Scientist: The target is an RNA polymerase sigma factor from Clostridia.

Target sequence: MDVDKKLIIKCKKYDKNSFMELFQLYEKYLYCLCYNYTQNQQDALDLVQETYIKVFNNISNFDESLPFHPWIRKITVNTCLNFKRAIKNNLVSLNQSLDEDITLEDILVSEDDVEDKIINLEIKRIIKDNLKEIPDKYRIIIVLRYYEDLNYNEIAKILDKPLGTVKTELYRAKAILKNKLKEAMEVRK

Starting binder sequence: SEILEALRREAESLMREVLRLAAELEESEEDEEDEGSARERLVELYFEAVFAYKRYELLRALERAEQ

Every structure and outcome here is computed, and none is measured.

Is it true that Y46M+Y56Q would leave binding to the target unaffected?

Colleague: No, binding is predicted to drop. Both changes remove aromatic rings from the binder's second helix. Neither design settles into a reliable pose, so contacts can't explain the difference. We keep the starting design.

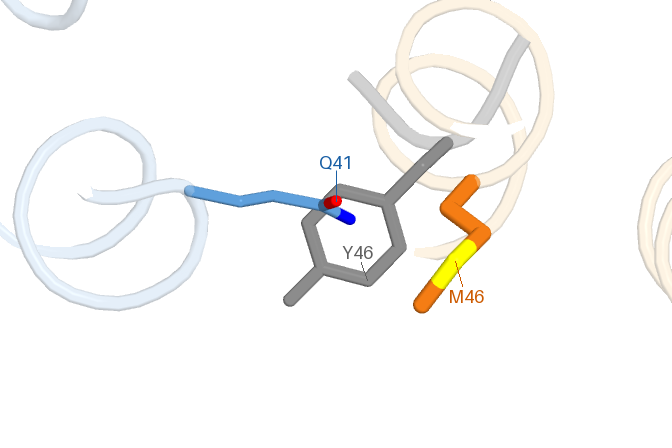
Y46M beside target Gln41, with the old binder overlaid on the new pose; in close-ups the old side chain is gray, the new one orange and target residues blue. Dashes in these pictures mark polar contacts in a single prediction; the text follows the consensus of the predictions, so the two can differ.

Scientist: After R16Y+L19M+Y53W+Y56K, how well does this binder bind?

Colleague: Less well than the start, by prediction. The changes span both helices, and again there is no trustworthy pose to interpret. The starting design stays.

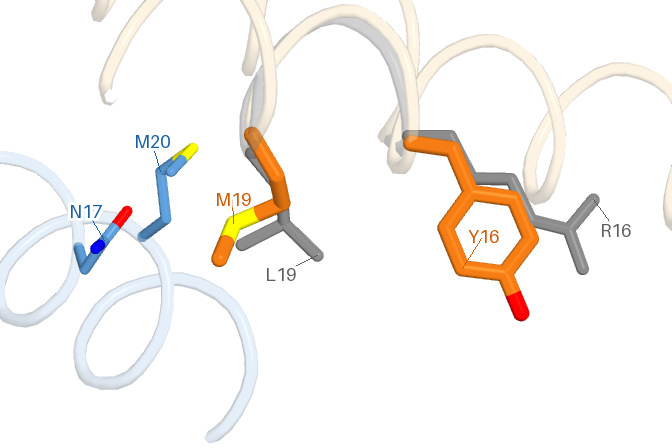
L19M and R16Y near target Asn17 and Met20, with the old binder overlaid on the new pose.

Scientist: I'm deciding whether to order G36E+E48Y. Does it bind better or worse than the best design so far?

Colleague: Better; predicted binding improves, and a credible pose appears. In the second helix, Glu36 forms a salt bridge with target Lys178, and Tyr48 rests against target Tyr146. Charge pairing and aromatic packing could each help, though their shares are unknown. Both changes carry forward.

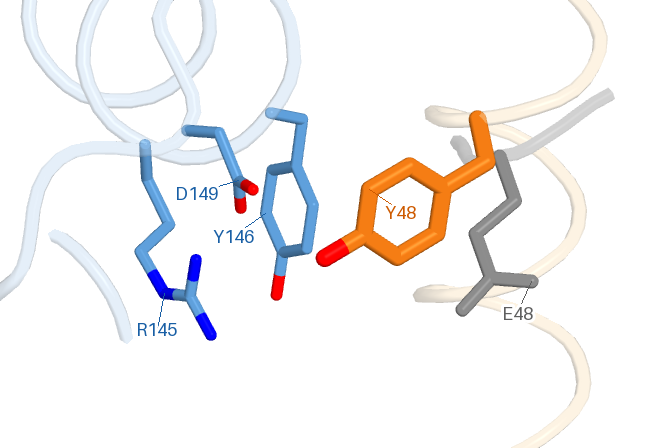
E48Y with target Arg145, Tyr146 and Asp149.

Scientist: Would F47E+L62D leave binding unaffected?

Colleague: No, predicted binding falls sharply, and the pose becomes uncertain. In the best design so far, Phe47 sits among target Leu131, Ile134, Ile142, Tyr146 and Leu177, while Leu62 touches target Lys28. Burying a carboxylate in that greasy pocket is probably costly, although Asp62 may contribute. Neither is kept.

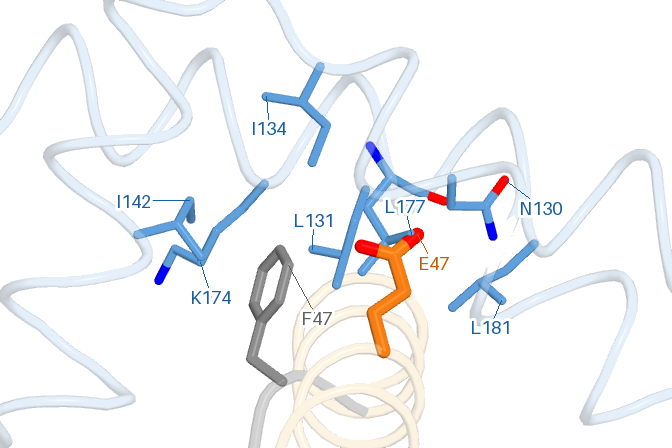
F47E overlaid on the earlier pose, among target Leu131, Ile134, Ile142 and Leu177.

Scientist: How well does it bind after R16N+E40L?

Colleague: It is expected to bind less well, and the model no longer places it reliably. Arg16, in the first helix, has no stable partner, but Glu40 pairs with target Lys174 and Lys178. Leucine can't make those salt bridges, which is the likelier cause. We drop both changes.

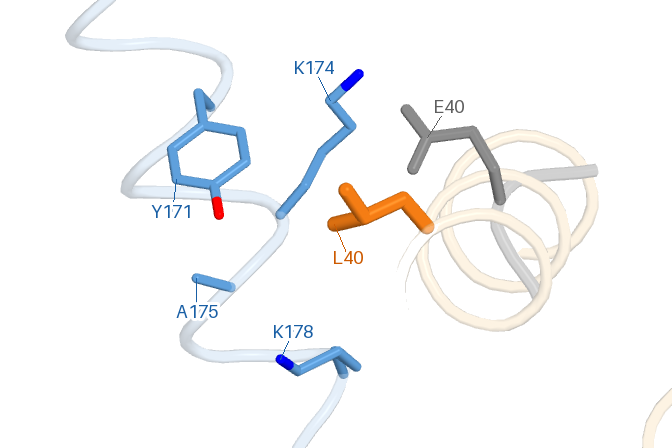
E40L near target Lys174 and Lys178.

Scientist: Suppose I order E57R. Is it better or worse than the best design so far?

Colleague: Neither, it's predicted to be about the same. Glu57 touches target Ile102 but lies near the like charge of target Asp99. Arg57 instead contacts target Leu108 and hydrogen-bonds to its backbone. The pose shifts: binder Met15 reaches target Ile119 and binder Tyr48 bonds to target Arg145 and Asp149, while binder Val50 leaves target Leu131. The gains and losses may cancel, and Glu57 stays.

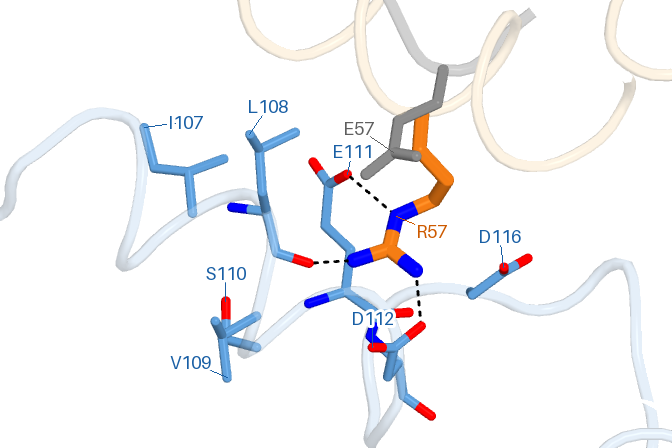
E57R with target Ile107, Leu108 and Val109.

Scientist: Is it true that R55K+E57M would make no difference?

Colleague: Yes, predicted binding is essentially unaffected. Lys55 still lies against target Tyr147, but lacks arginine's hydrogen bond to that backbone. Met57 removes the charge near target Asp99 and finds no lasting contact, and binder Met15 loses target Ile127. Relieved repulsion might offset those losses. The pair isn't adopted.

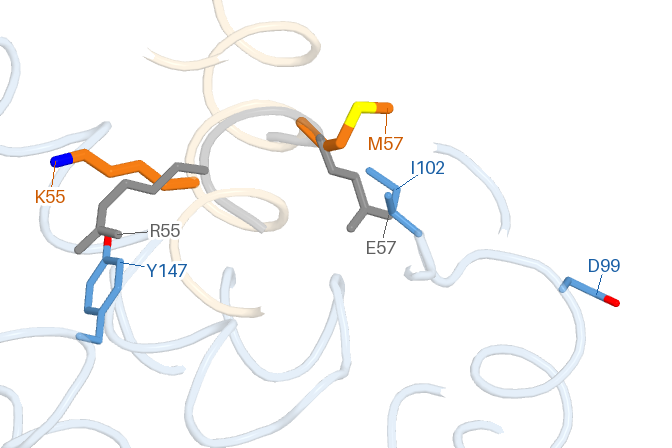
E57M and R55K with target Asp99, Ile102 and Tyr147.

Scientist: And how does it bind after E44Y+K54I?

Colleague: Much less well in the prediction, with no dependable pose. Glu44 packs against and hydrogen-bonds to target Tyr146, and forms a salt bridge with target Lys174. Lys54 hydrogen-bonds to target Gln39. Both seem to be polar anchors that these uncharged replacements can't reproduce, but the damage can't be divided between them. Both original residues stay.

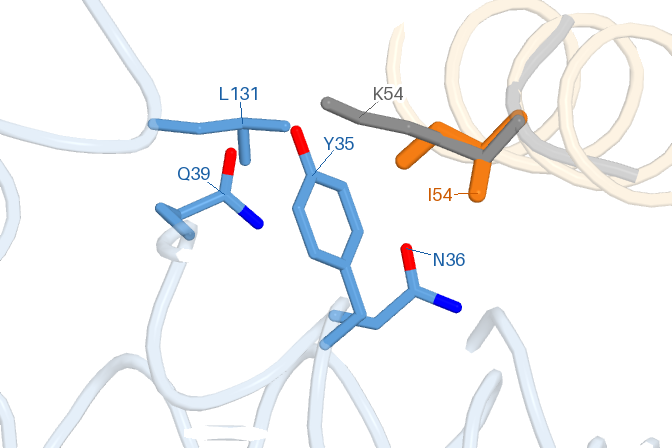
K54I overlaid on the earlier pose, near target Tyr35, Asn36, Gln39 and Leu131.

Scientist: If I order E12A+Y56F, should I expect better or worse binding?

Colleague: Neither; the prediction is about level. Glu12, in the first helix, leans on target Ile107, whereas the shorter alanine only grazes it and Leu108. Phe56 keeps tyrosine's contact with Ile107 and adds target Asp106, and binder Tyr53 reaches target Ile127. The ring at 56 seems to matter more than its hydroxyl here. Neither change goes forward.

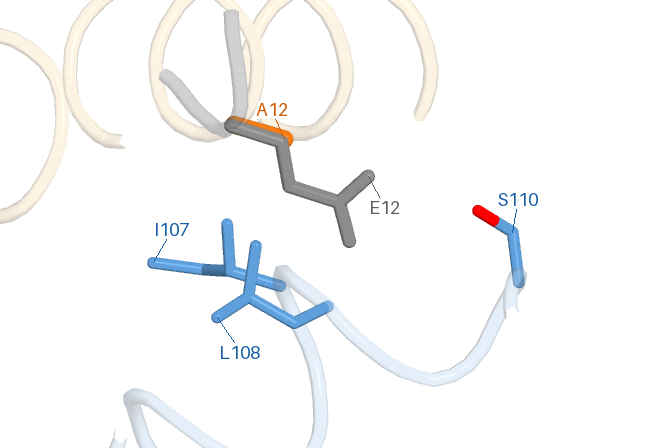
E12A with target Ile107, Leu108 and Ser110.

Scientist: Would R55M+E57L leave binding as it is?

Colleague: No, it is predicted to drop steeply, and the pose is no longer reliable. Arg55's hold on target Tyr147 and Glu57's contact with target Ile102 are both at stake. Since the candidate with Lys55 and Met57 was tolerated, losing the positive charge at 55 is a plausible cause, though it isn't isolated. We discard the pair.

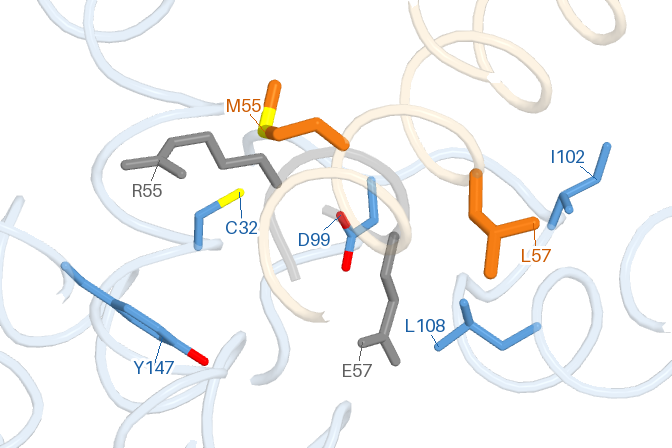
R55M and E57L near target Asp99, Ile102 and Tyr147.

Scientist: After R39M, how well does it bind?

Colleague: Better than before, as modelled. In the second helix, Arg39 lies against target Lys178, positive beside positive. Methionine keeps that contact and adds target Lys182, while binder Tyr53 gains target Ile127. A neutral side chain can presumably use the lysines' hydrocarbon stems without repelling their tips. This becomes the best design so far.

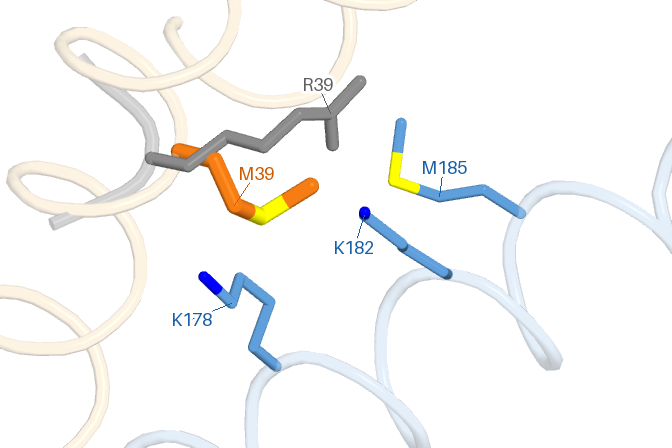
R39M with target Lys178, Lys182 and Met185.

Scientist: I'm weighing an order of V50I+L62F. Better or worse?

Colleague: Far better, according to the prediction. Ile50 keeps valine's contact with target Leu131. Leu62 reaches only target Lys28, while Phe62 also covers Tyr31 and Cys32. Elsewhere, binder Leu19 gains target Ile123 and binder Tyr53 loses target Ile127. Fuller hydrophobic packing probably explains the gain, though neither change is tested alone. Both carry forward.

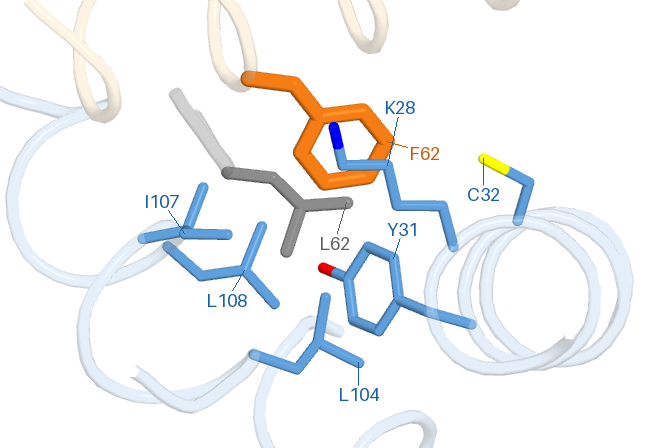
L62F with target Lys28, Tyr31 and Cys32.

Scientist: Is it true that A23R+E40D would leave binding unaffected?

Colleague: Yes, essentially, in the model. Ala23, in the first helix, has no steady partner, and arginine only brushes target Ile119. The pose shifts, and the salt bridge from binder position 40 moves from target Lys174 to Lys178. Either acid seems able to serve this basic patch. The pair isn't kept.

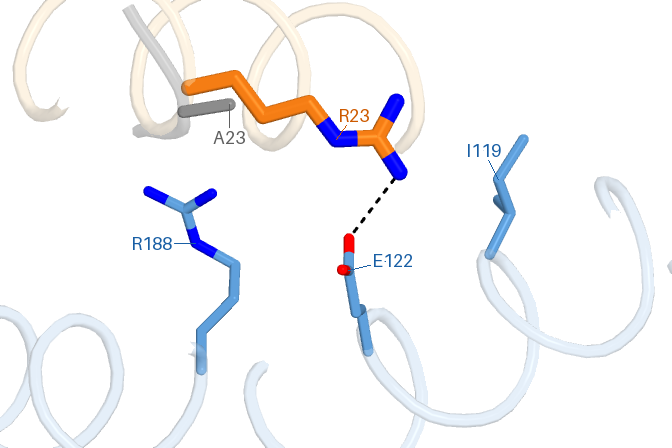
A23R near target Ile119, Glu122 and Arg188, with the old binder overlaid on the new pose.

Scientist: How does it fare after E26Q+K54Q?

Colleague: It is predicted to bind less well. Gln26, in the first helix, still touches target Met185 but loses glutamate's salt bridge to target Arg188. Gln54 gives up lysine's hydrogen bond to target Gln39 and salt bridge to target Asp129, leaving only faint contacts. Binder Leu19 also loses target Ile123. The missing charge pairs are a likely cause, and we keep neither change.

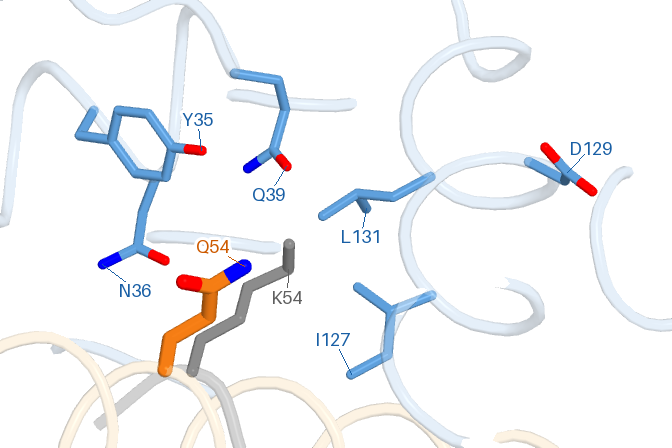
K54Q with target Tyr35, Asn36, Gln39 and Asp129.

Scientist: Would an order of M39W+R60W get me a better or worse binder?

Colleague: Neither, predicted binding is about the same. Trp39 keeps methionine's contacts with target Lys178, Lys182 and Met185, and adds Leu181. Arg60 only skims target Asp116 and Lys117, and Trp60 has no consistent contact. The added bulk brings no evident benefit, so Met39 and Arg60 stay.

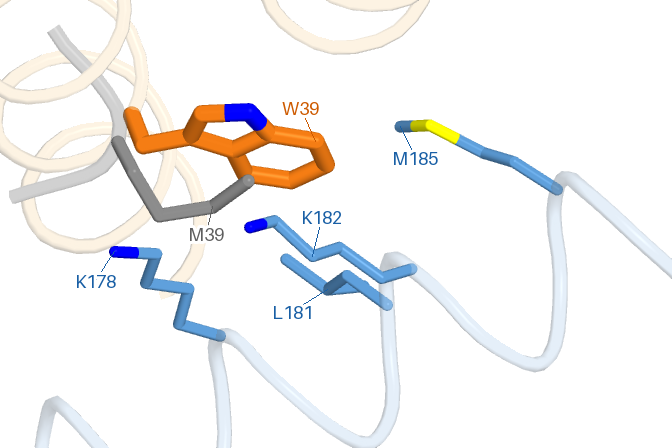
M39W with target Lys178, Leu181, Lys182 and Met185.

Scientist: Would A23R+L25I+E44D+E57L leave binding unchanged?

Colleague: No, binding is predicted to rise. This time Arg23 forms a salt bridge with target Glu122. Ile25 keeps leucine's contact with target Met185, and Asp44 preserves glutamate's links to target Tyr146 and Lys174. Leu57 just brushes target Asp106, where Glu57 now has no steady partner. Binder Arg8 and Met15 also gain contact with target Ile107, Arg8 bonding to its backbone.

A better-seated first helix may explain the gain, but no single change can claim it. Leu57 is tolerated here, which adds to the suspicion on Met55 earlier. All four carry forward.

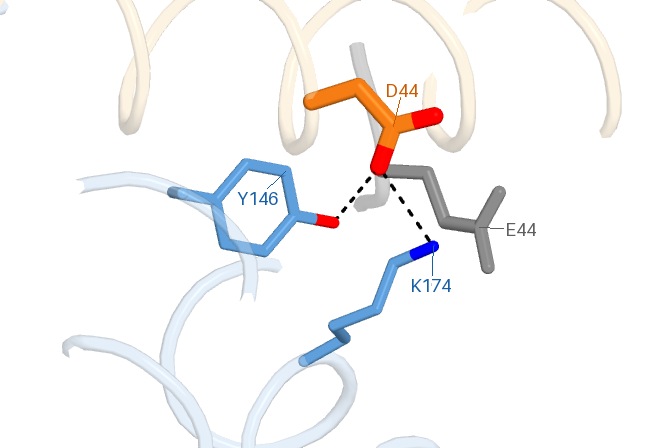
E44D with target Tyr146 and Lys174.

Scientist: After K54F, how well does it bind?

Colleague: Its computed binding is weaker than before. Lys54 hydrogen-bonds to target Gln39 and pairs with target Asp99 and Asp129, while phenylalanine only packs against Gln39 and target Leu131. Binder Tyr46 gains target Ile126 and binder Phe47 gains target Lys174, but the first helix loses contacts with target Ile107 and Ile127. Together with the Ile54 and Gln54 candidates, this suggests the site needs a positive charge. Lys54 stays.

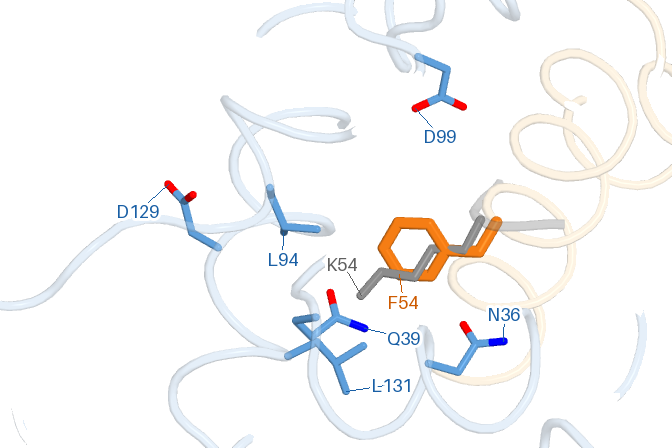
K54F with target Gln39, Asp99, Asp129 and Leu131.

Scientist: Which design is best overall?

Colleague: The one carrying A23R+L25I+G36E+R39M+E44D+E48Y+V50I+E57L+L62F. It has a confidently modelled interface and is predicted to bind far better than the start.

Final binder sequence: SEILEALRREAESLMREVLRLAREIEESEEDEEDEESAMERLVDLYFYAIFAYKRYLLLRAFERAEQ

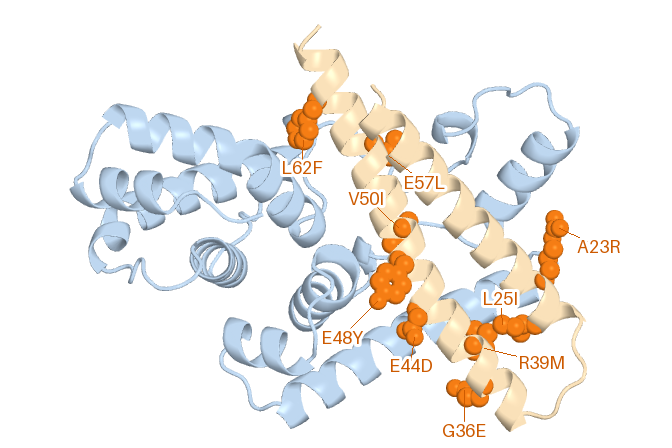
The final complex, with the target pale blue, the binder pale orange and side chains that differ from the start as orange spheres.

Scientist: So what does this target want from a binder?

Colleague: The predictions favor a hydrophobic core along the binder's second helix. Phe47 and Phe51 sit against target Leu131, Ile142 and Tyr146, flanked by Tyr46, Tyr48 and Ile50, and Phe62 covers target Lys28, Tyr31 and Cys32. From the first helix, Met15 and Leu19 meet the patch around target Ile123.

Around that core, they favor matched charges. Acids at binder positions 36, 40 and 44 face target Lys174, Lys178 and Lys182, with a neutral, hydrophobic side chain at 39. Lys54 pairs with target Asp99 and Asp129, Arg23 pairs with target Glu122, and position 55 seems to prefer a basic residue against target Tyr147. Position 57 is more permissive.

They argue against putting acids into the hydrophobic contacts, placing arginine at 39 among the target's lysines, or trading the charged anchors for neutral side chains, even ones that offer new packing.